# Editing a minibinder for a MADF domain-containing protein

Our target is a MADF domain-containing protein from Entelegynae, possibly just one domain of it.

Target sequence: MDKRLIQKVFEHDLLYAVDSVHYRDRHMRAVAWADIGKDLGIPASQCKDMWRKLRNCYLNAINRRQNKNIPKWKYEDEMSFLLPFIDVRSRRNGYRMFKQYEQARPVHDETEMFFLSISETVKRLPAVDQARIKMEVCKLVYESEIRQLEAEYEETL

Starting binder: SGALRIAVLRAFLKDIAIITRGLDIYENGEKDKMKEETKKIDEAIEEAKEIKKDPAFAVSAQFFIDELNFVKELFANA

Co-folded model of the target and the binder:
Amino acid sequence: MDKRLIQKVFEHDLLYAVDSVHYRDRHMRAVAWADIGKDLGIPASQCKDMWRKLRNCYLNAINRRQNKNIPKWKYEDEMSFLLPFIDVRSRRNGYRMFKQYEQARPVHDETEMFFLSISETVKRLPAVDQARIKMEVCKLVYESEIRQLEAEYEETL
Amino acid sequence: SGALRIAVLRAFLKDIAIITRGLDIYENGEKDKMKEETKKIDEAIEEAKEIKKDPAFAVSAQFFIDELNFVKELFANA
Repeated sequence: MDKRLIQKVFEHDLLYAVDSVHYRDRHMRAVAWADIGKDLGIPASQCKDMWRKLRNCYLNAINRRQNKNIPKWKYEDEMSFLLPFIDVRSRRNGYRMFKQYEQARPVHDETEMFFLSISETVKRLPAVDQARIKMEVCKLVYESEIRQLEAEYEETL
Repeated sequence: SGALRIAVLRAFLKDIAIITRGLDIYENGEKDKMKEETKKIDEAIEEAKEIKKDPAFAVSAQFFIDELNFVKELFANA
């Protein structure tokens, strides 16, 4: 049920994309929740409550970056579509899910600071060079992740 | 699942190869190769759109769609 709810919310981007023209449209949001409730066979109010709990769990999970040995939360990947829209450093703190789960945390760890520093230089390069650098970084990262996942699979044989 | 994630990452590695080749074609001025590469780019975009339907991969899939389209824009302006 949780994965089905996550999928349905993903399909209704006005519910999470702050740059959607309908994001603040109460009528359109109510229609979206009614559609999700119909699809899942659950009252719309229950869908909203389940989603609120899932989003709070996700926000808590991404705030755990200081404790990198903590196992990944069950739906962290499935909810990663939210990441571009949940900048916790937003000065507009009227949305208070973070207040319930707000914890002392550093702005960025050393790895994040490294990539932010590189980003400043990359942004000043020609567009073709930017694309090449991004492709090389992605290639290194994905090849490393595949090696790790394949090693884990072999250990379970 | 780990098997699904490996399959998606390998699809992204294929996109990387297509984009890198497209950038080489553009920078070398090989206009005769642009039509064939555009066909590969269009196929890669369609595959990435299917991957984008999975919320776990949507952000990454959109990134590759954007980069594939960037190469097409380079070819259009060549």

Every structure and binding change here is a computational prediction, and none has been measured.

## F to S at position 64

We begin with the starting binder as the current lead and change F to S at position 64, on helix 3. The original ring rests against the target's M135, C138 and Y142.

In silico, this variant's affinity is on par with the current lead, so we keep F64. The serine has no lasting contact with the target, which suggests that the ring contributes less than its position would have us expect.

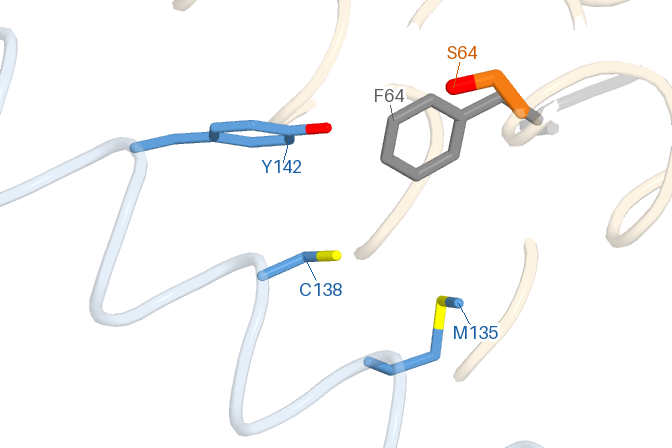
F to S at position 64, with the old side chain in gray, the new one in orange, and target residues M135, C138 and Y142 in blue. The close-ups each come from a single predicted structure, whose polar contacts are dashed; the text counts only contacts that most of the models share.

## I to L at position 6, D to W at position 24

Both edits sit on helix 1. The binder's I6 touches the target's L149, and D24 forms a salt bridge with the target's R132.

For this variant, predicted affinity is similar, and neither edit is kept. L6 extends its reach to the target's I146 and E150, while W24 finds no stable partner. Binder L23 also loses its backbone hydrogen bond to R132. Gains and losses may cancel, or each may matter little.

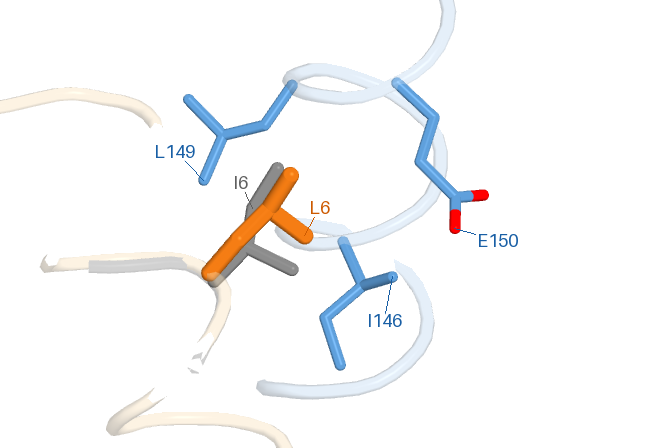
I to L at position 6, beside target residues I146, L149 and E150.

## S to I at position 60

Back on helix 3, the binder's small S60 only grazes the target's Y142. What happens with a larger, hydrophobic isoleucine?

Our model suggests that the edit does not affect recognition of the target, so S60 stays. I60 does settle against Y142, but the added packing apparently buys little.

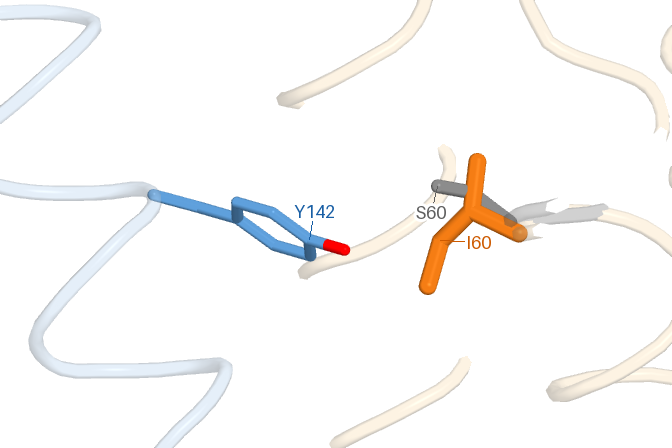
S to I at position 60, with target residue Y142.

## R to K at position 5

On helix 1, the binder's R5 lies along the target's E145 and L149, forming a salt bridge with the glutamate.

With lysine there, the binder's predicted hold is essentially unchanged, and we keep R5. K5 preserves the bridge and the L149 contact. It adds a bridge to the target's D77 but approaches the target's positive K72, so the electrostatic changes may offset each other.

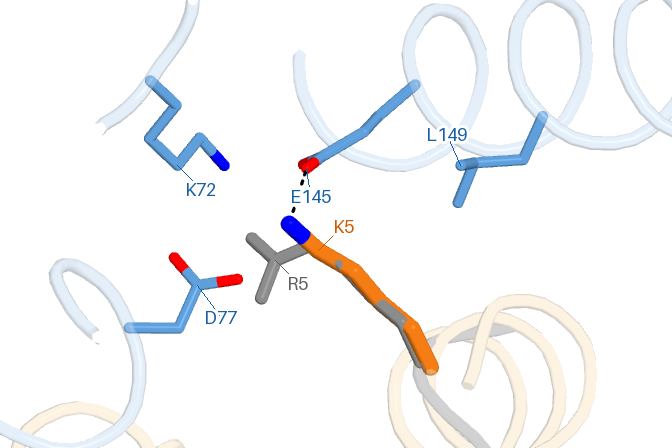
R to K at position 5, among target residues K72, D77, E145 and L149.

## L to R at position 13, E to P at position 27

Further along helix 1, L13 nestles against the target's K139, Y142 and E143. The binder's E27 touches the target's V128 and pairs with R132, while sitting near the like-charged D129.

In silico, affinity is level with the current lead, which stays in place. R13 now leans on the target's I146, and P27 has no persistent contact. The original interactions look dispensable in this combination, perhaps partly because repulsion from D129 disappears too.

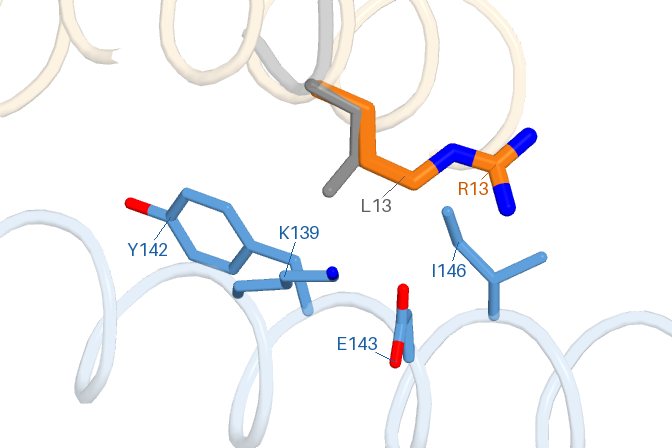
L to R at position 13, with target residues K139, Y142, E143 and I146.

## D to E at position 32, E to Q at position 67

The binder's D32, on helix 2, has no regular partner on the target. Its E67, on helix 3, forms a salt bridge with the target's K134 and rests against M135.

This variant's predicted affinity is higher, and it becomes the current lead with both edits. E32 still makes no lasting contact, while Q67 keeps M135 and gives up the bridge.

How could losing a salt bridge help? Partly burying a charge means stripping away water, and a neutral amide may pay less for that. This is only an inference, since neither edit is tested alone.

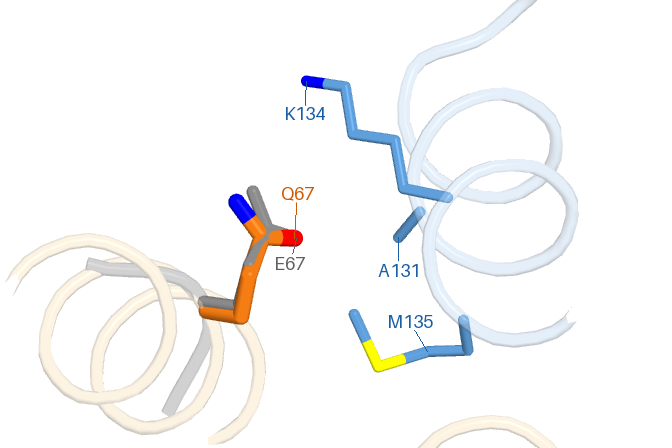
E to Q at position 67, with target residues A131, K134 and M135.

## D to E at position 24, F to L at position 64

Here we lengthen the helix 1 acid that pairs with the target's R132. We also replace the helix 3 ring that touches the target's M135, C138 and Y142.

Our model suggests that these edits hinder recognition, so both are dropped. Neither E24 nor L64 stays in contact with the target, and binder L23 loses its backbone hydrogen bond to R132. Earlier variants tolerate these losses separately, so the cost may come from combining them, though the contacts cannot settle that.

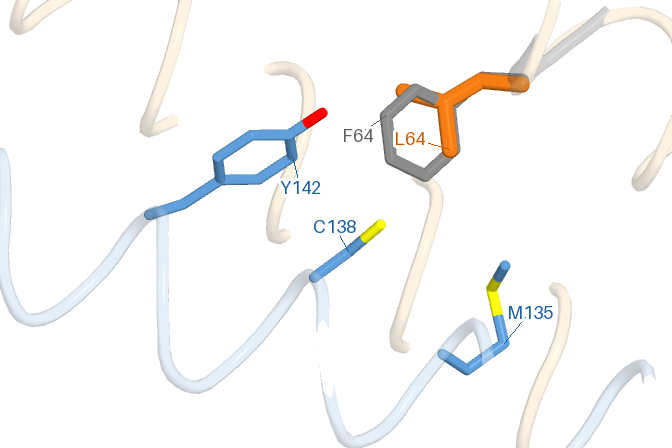
F to L at position 64, with target residues M135, C138 and Y142.

## L to M at position 9, E to L at position 27

On helix 1, L9 fits against the target's Y142, E145 and I146. The binder's E27, you will recall, touches the target's V128 and pairs with R132.

In this variant, the binder's predicted hold is weaker, and the current lead stands. M9 reaches the same partners as leucine, and L27 keeps V128 without the salt bridge. Binder L23 loses its hydrogen bond to R132, and binder R5 its packing against E145. The variant with P27 also lacks the bridge, so that loss alone is an unlikely explanation.

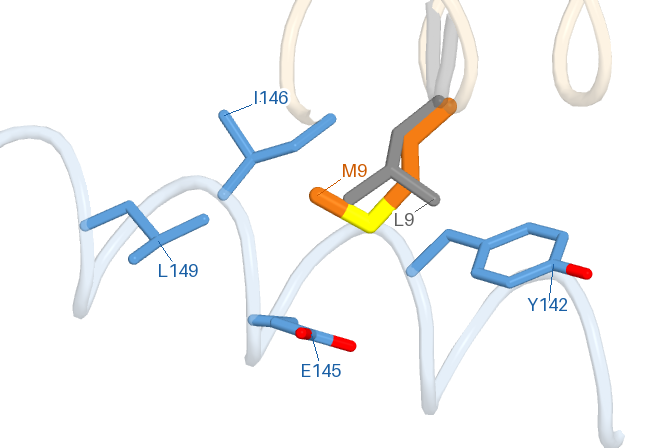
L to M at position 9, with target residues Y142, E145, I146 and L149.

## P to L at position 55, F to K at position 64

Now we visit the loop before helix 3, where the binder's P55 meets the target's Q7, F10 and F81. Alongside that edit, lysine replaces the ring that faces the target's M135, C138 and Y142.

In silico, affinity is on par with the current lead, and neither edit is retained. L55 has no stable contact, and the binder's A56 and A58 lose theirs. K64 lies against Y142 and hydrogen-bonds to it. Either that compensates, or the original loop contacts are worth little.

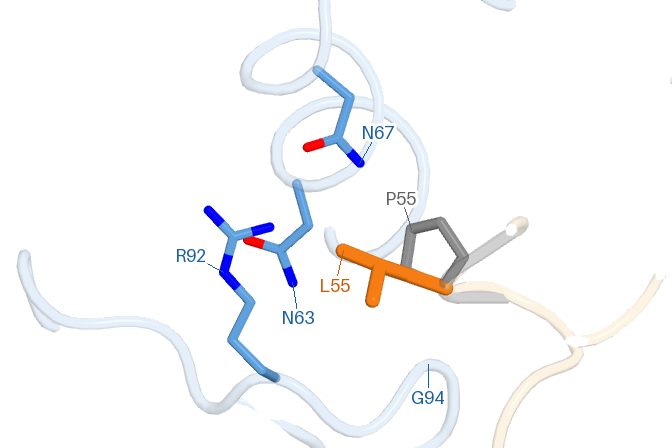
P to L at position 55, with the old binder overlaid on the new pose and target residues N63, N67, R92 and G94 drawn.

## A to S at position 11

The binder's A11 sits on helix 1 without consistently touching the target. Serine adds just a hydroxyl group.

For this variant, predicted affinity is lower, so alanine stays. S11 makes no lasting contact either, but binder R5 stops packing against the target's E145, and binder A56 loses a backbone hydrogen bond to the target's S80. Serine favors helices less than alanine does, so the effect may be indirect.

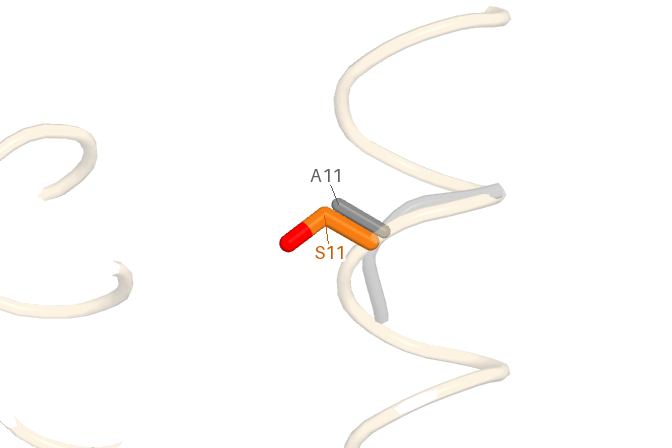
A to S at position 11, with no target residue near enough to draw.

## D to S at position 15

One turn along helix 1, the binder's D15 also lacks a regular target partner. This edit removes its negative charge.

Our model suggests that the edit hinders recognition, and we keep D15. Serine gains no contact and none is lost elsewhere, so the contacts do not explain the result.

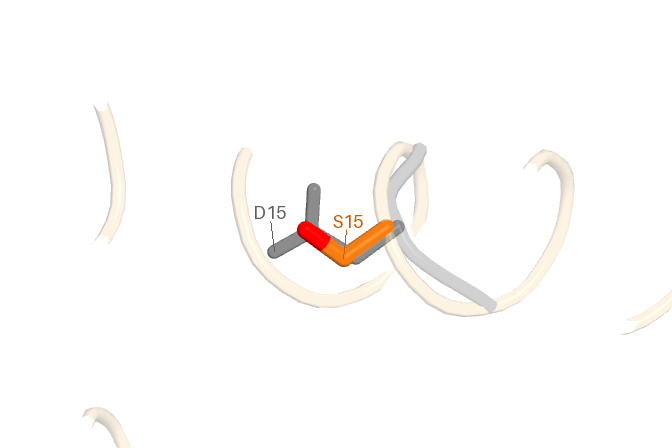
D to S at position 15, with no target residue close enough to show.

## L to K at position 23, F to W at position 63

On helix 1, L23 rests on the target's A131 and R132 and makes a backbone hydrogen bond to the latter. On helix 3, F63 covers the target's K134, M135 and C138.

In this variant, the binder's modelled hold is weaker, and both edits are discarded. K23 merely brushes M135, and W63 loses C138. Binder I16 also comes away from the target's M135 and Y142, and binder D24 loses its bridge to R132. A positive charge near R132, a bulkier ring, or both may disturb the fit.

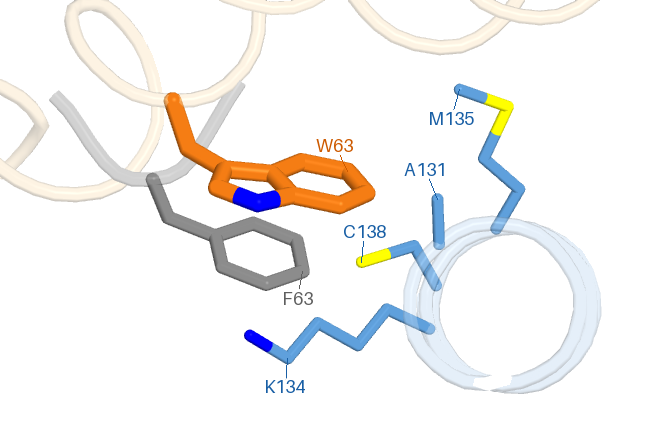
F to W at position 63, with target residues A131, K134, M135 and C138.

## S to T at position 60

We return to the helix 3 serine that skims the target's Y142, this time adding a methyl group.

In silico, affinity declines relative to the current lead, so S60 remains. T60 still hardly reaches Y142. Bulk or branching alone is a poor explanation, because isoleucine is tolerated here in the starting binder. The cause remains unclear.

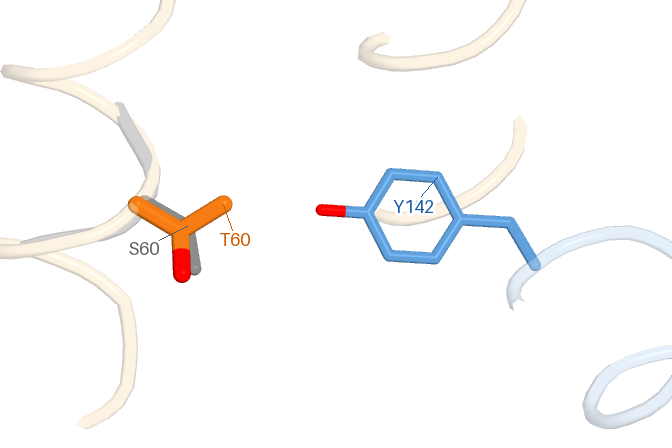
S to T at position 60, with target residue Y142.

## P to I at position 55

This time the loop proline changes on its own. In the current lead, it sits against the target's Q7, F10 and F81.

This variant's predicted affinity is higher, and it becomes the current lead. I55 keeps Q7 and trades the aromatic partners for the target's E78. Binder A56 lets go of the target's D77 and S80, and binder V59 leaves the target's P84.

Isoleucine may let the loop seat more comfortably, even with those contacts gone. Simply removing proline may not suffice, since leucine brings no predicted gain, although that variant also carries K64.

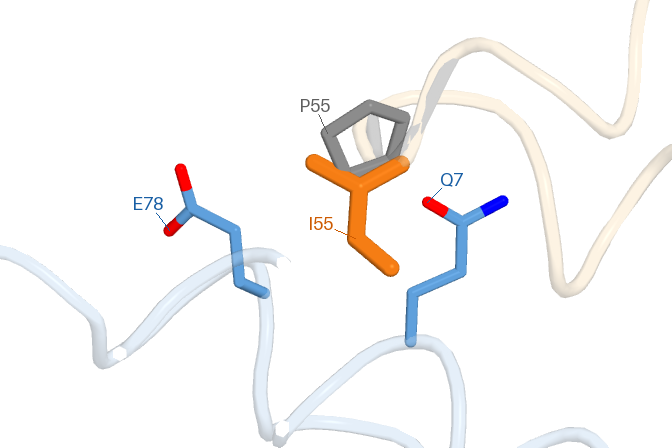
P to I at position 55, with the old binder overlaid on the new pose and target residues Q7 and E78 drawn.

## L to V at position 74

Near the end of helix 3, the binder's L74 touches the target's V128. Valine is shorter by one carbon.

Our model suggests that the edit does not affect recognition, and we keep leucine. V74 no longer reliably reaches the target, so this peripheral contact seems to contribute little.

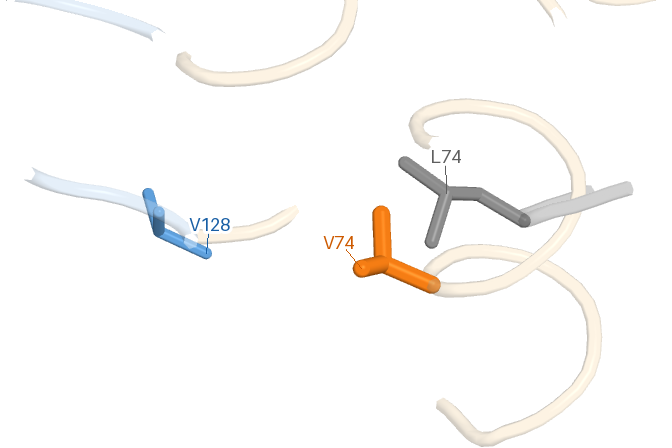
L to V at position 74, with target residue V128.

## I to V at position 18

Next we trim the binder's I18, a helix 1 residue with no sustained target contact.

In this variant, the binder's predicted hold is about the same, and I18 stays. Valine does not engage the target either, which plausibly explains the indifference.

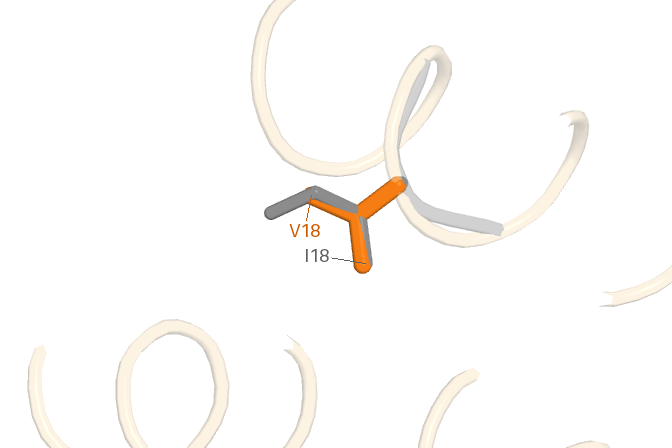
I to V at position 18, with the old binder overlaid on the new pose and no target residue near enough to draw.

## I to V at position 16, I to P at position 55

On helix 1, I16 reaches the target's M135, C138, K139 and Y142. We shorten it and also restore proline in the loop, where I55 touches the target's Q7 and E78.

In silico, affinity declines relative to the current lead, so both isoleucines stay. V16 retains only M135, while P55 returns to the target's Q7, F10 and F81. Undoing the favorable loop edit could account for the decline. Thinner packing at position 16 may add to it, but we cannot isolate that.

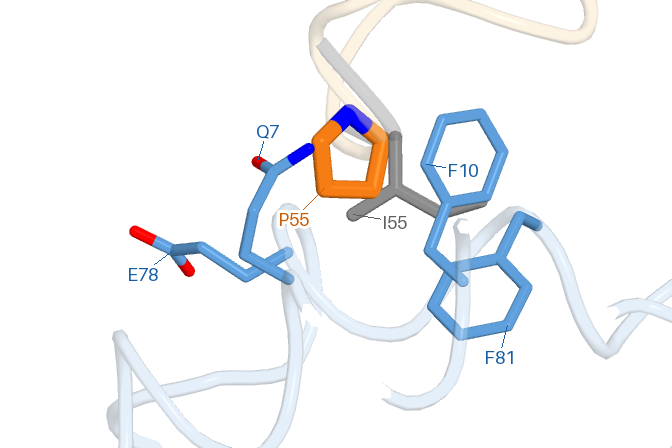
I to P at position 55, with the old binder overlaid on the new pose and target residues Q7, F10, E78 and F81 drawn.

## L to F at position 13, T to S at position 20

Both edits fall on helix 1. L13 lies against the target's K139, Y142 and E143, while the binder's T20 only brushes the target's R132 and M135.

For this variant, predicted affinity is lower, and neither edit is kept. F13 retains leucine's partners and adds the target's I146, and S20 makes the same glancing contacts. The ring may crowd the site, or serine may weaken the helix, but the contacts show no clear cause.

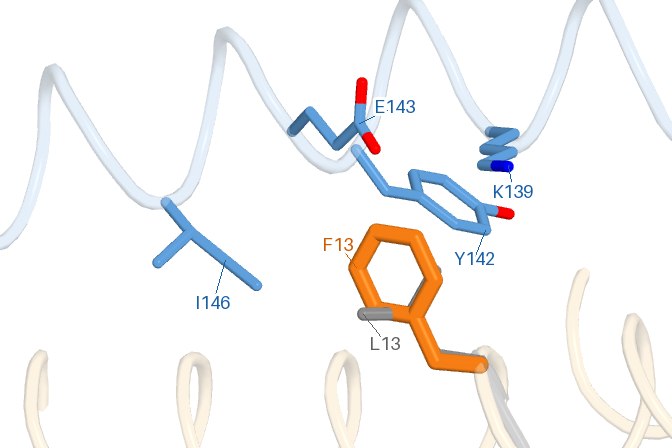
L to F at position 13, with the old binder overlaid on the new pose and target residues K139, Y142, E143 and I146 drawn.

## D to E at position 32, P to I at position 55 and E to Q at position 67 together

Our best design carries these three edits, and it is predicted to bind far better than the starting binder.

Final sequence: SGALRIAVLRAFLKDIAIITRGLDIYENGEKEKMKEETKKIDEAIEEAKEIKKDIAFAVSAQFFIDQLNFVKELFANA

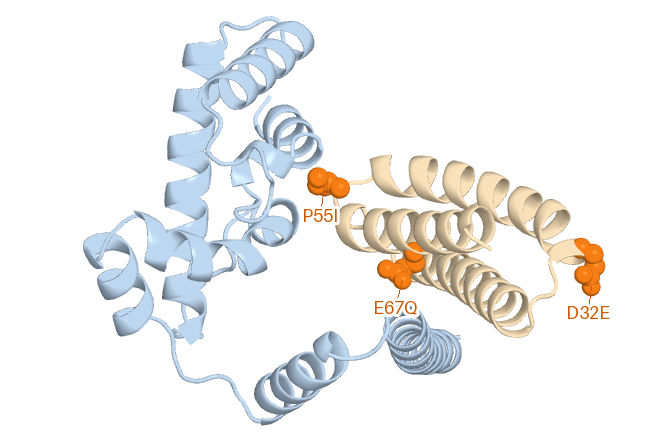
The whole final complex, with the target in pale blue, the binder in pale orange, and the side chains that differ from the start as orange spheres.

So what does this target want? The predictions favor a largely hydrophobic face laid along its helical stretch from A127 to E150. The binder's helix 1 supplies L9, F12, L13, I16, I19 and L23, and helix 3 adds F63, F64 and F70. Charged residues flank that face: binder R5 and R10 pair with the target's E145 and E150, and binder D24 and E27 with the target's R132. Several of these positions are never varied, so their roles rest on the modelled structure.

The clearest preference is for isoleucine at binder position 55, against the target's Q7 and E78. Neutral glutamine at 67 is favored together with glutamate at 32. Lysine at 5, valine at 18 or 74, isoleucine at 60 and serine at 64 are each tolerated without predicted gain.

The predictions argue against serine at 11 or 15 and threonine at 60, although these positions have little or no target contact. They also disfavor the pairs E24 with L64, M9 with L27, K23 with W63, V16 with P55, and F13 with S20. Overall, they favor preserving the central packing and its supporting residues, and they do not reward an extra contact for its own sake.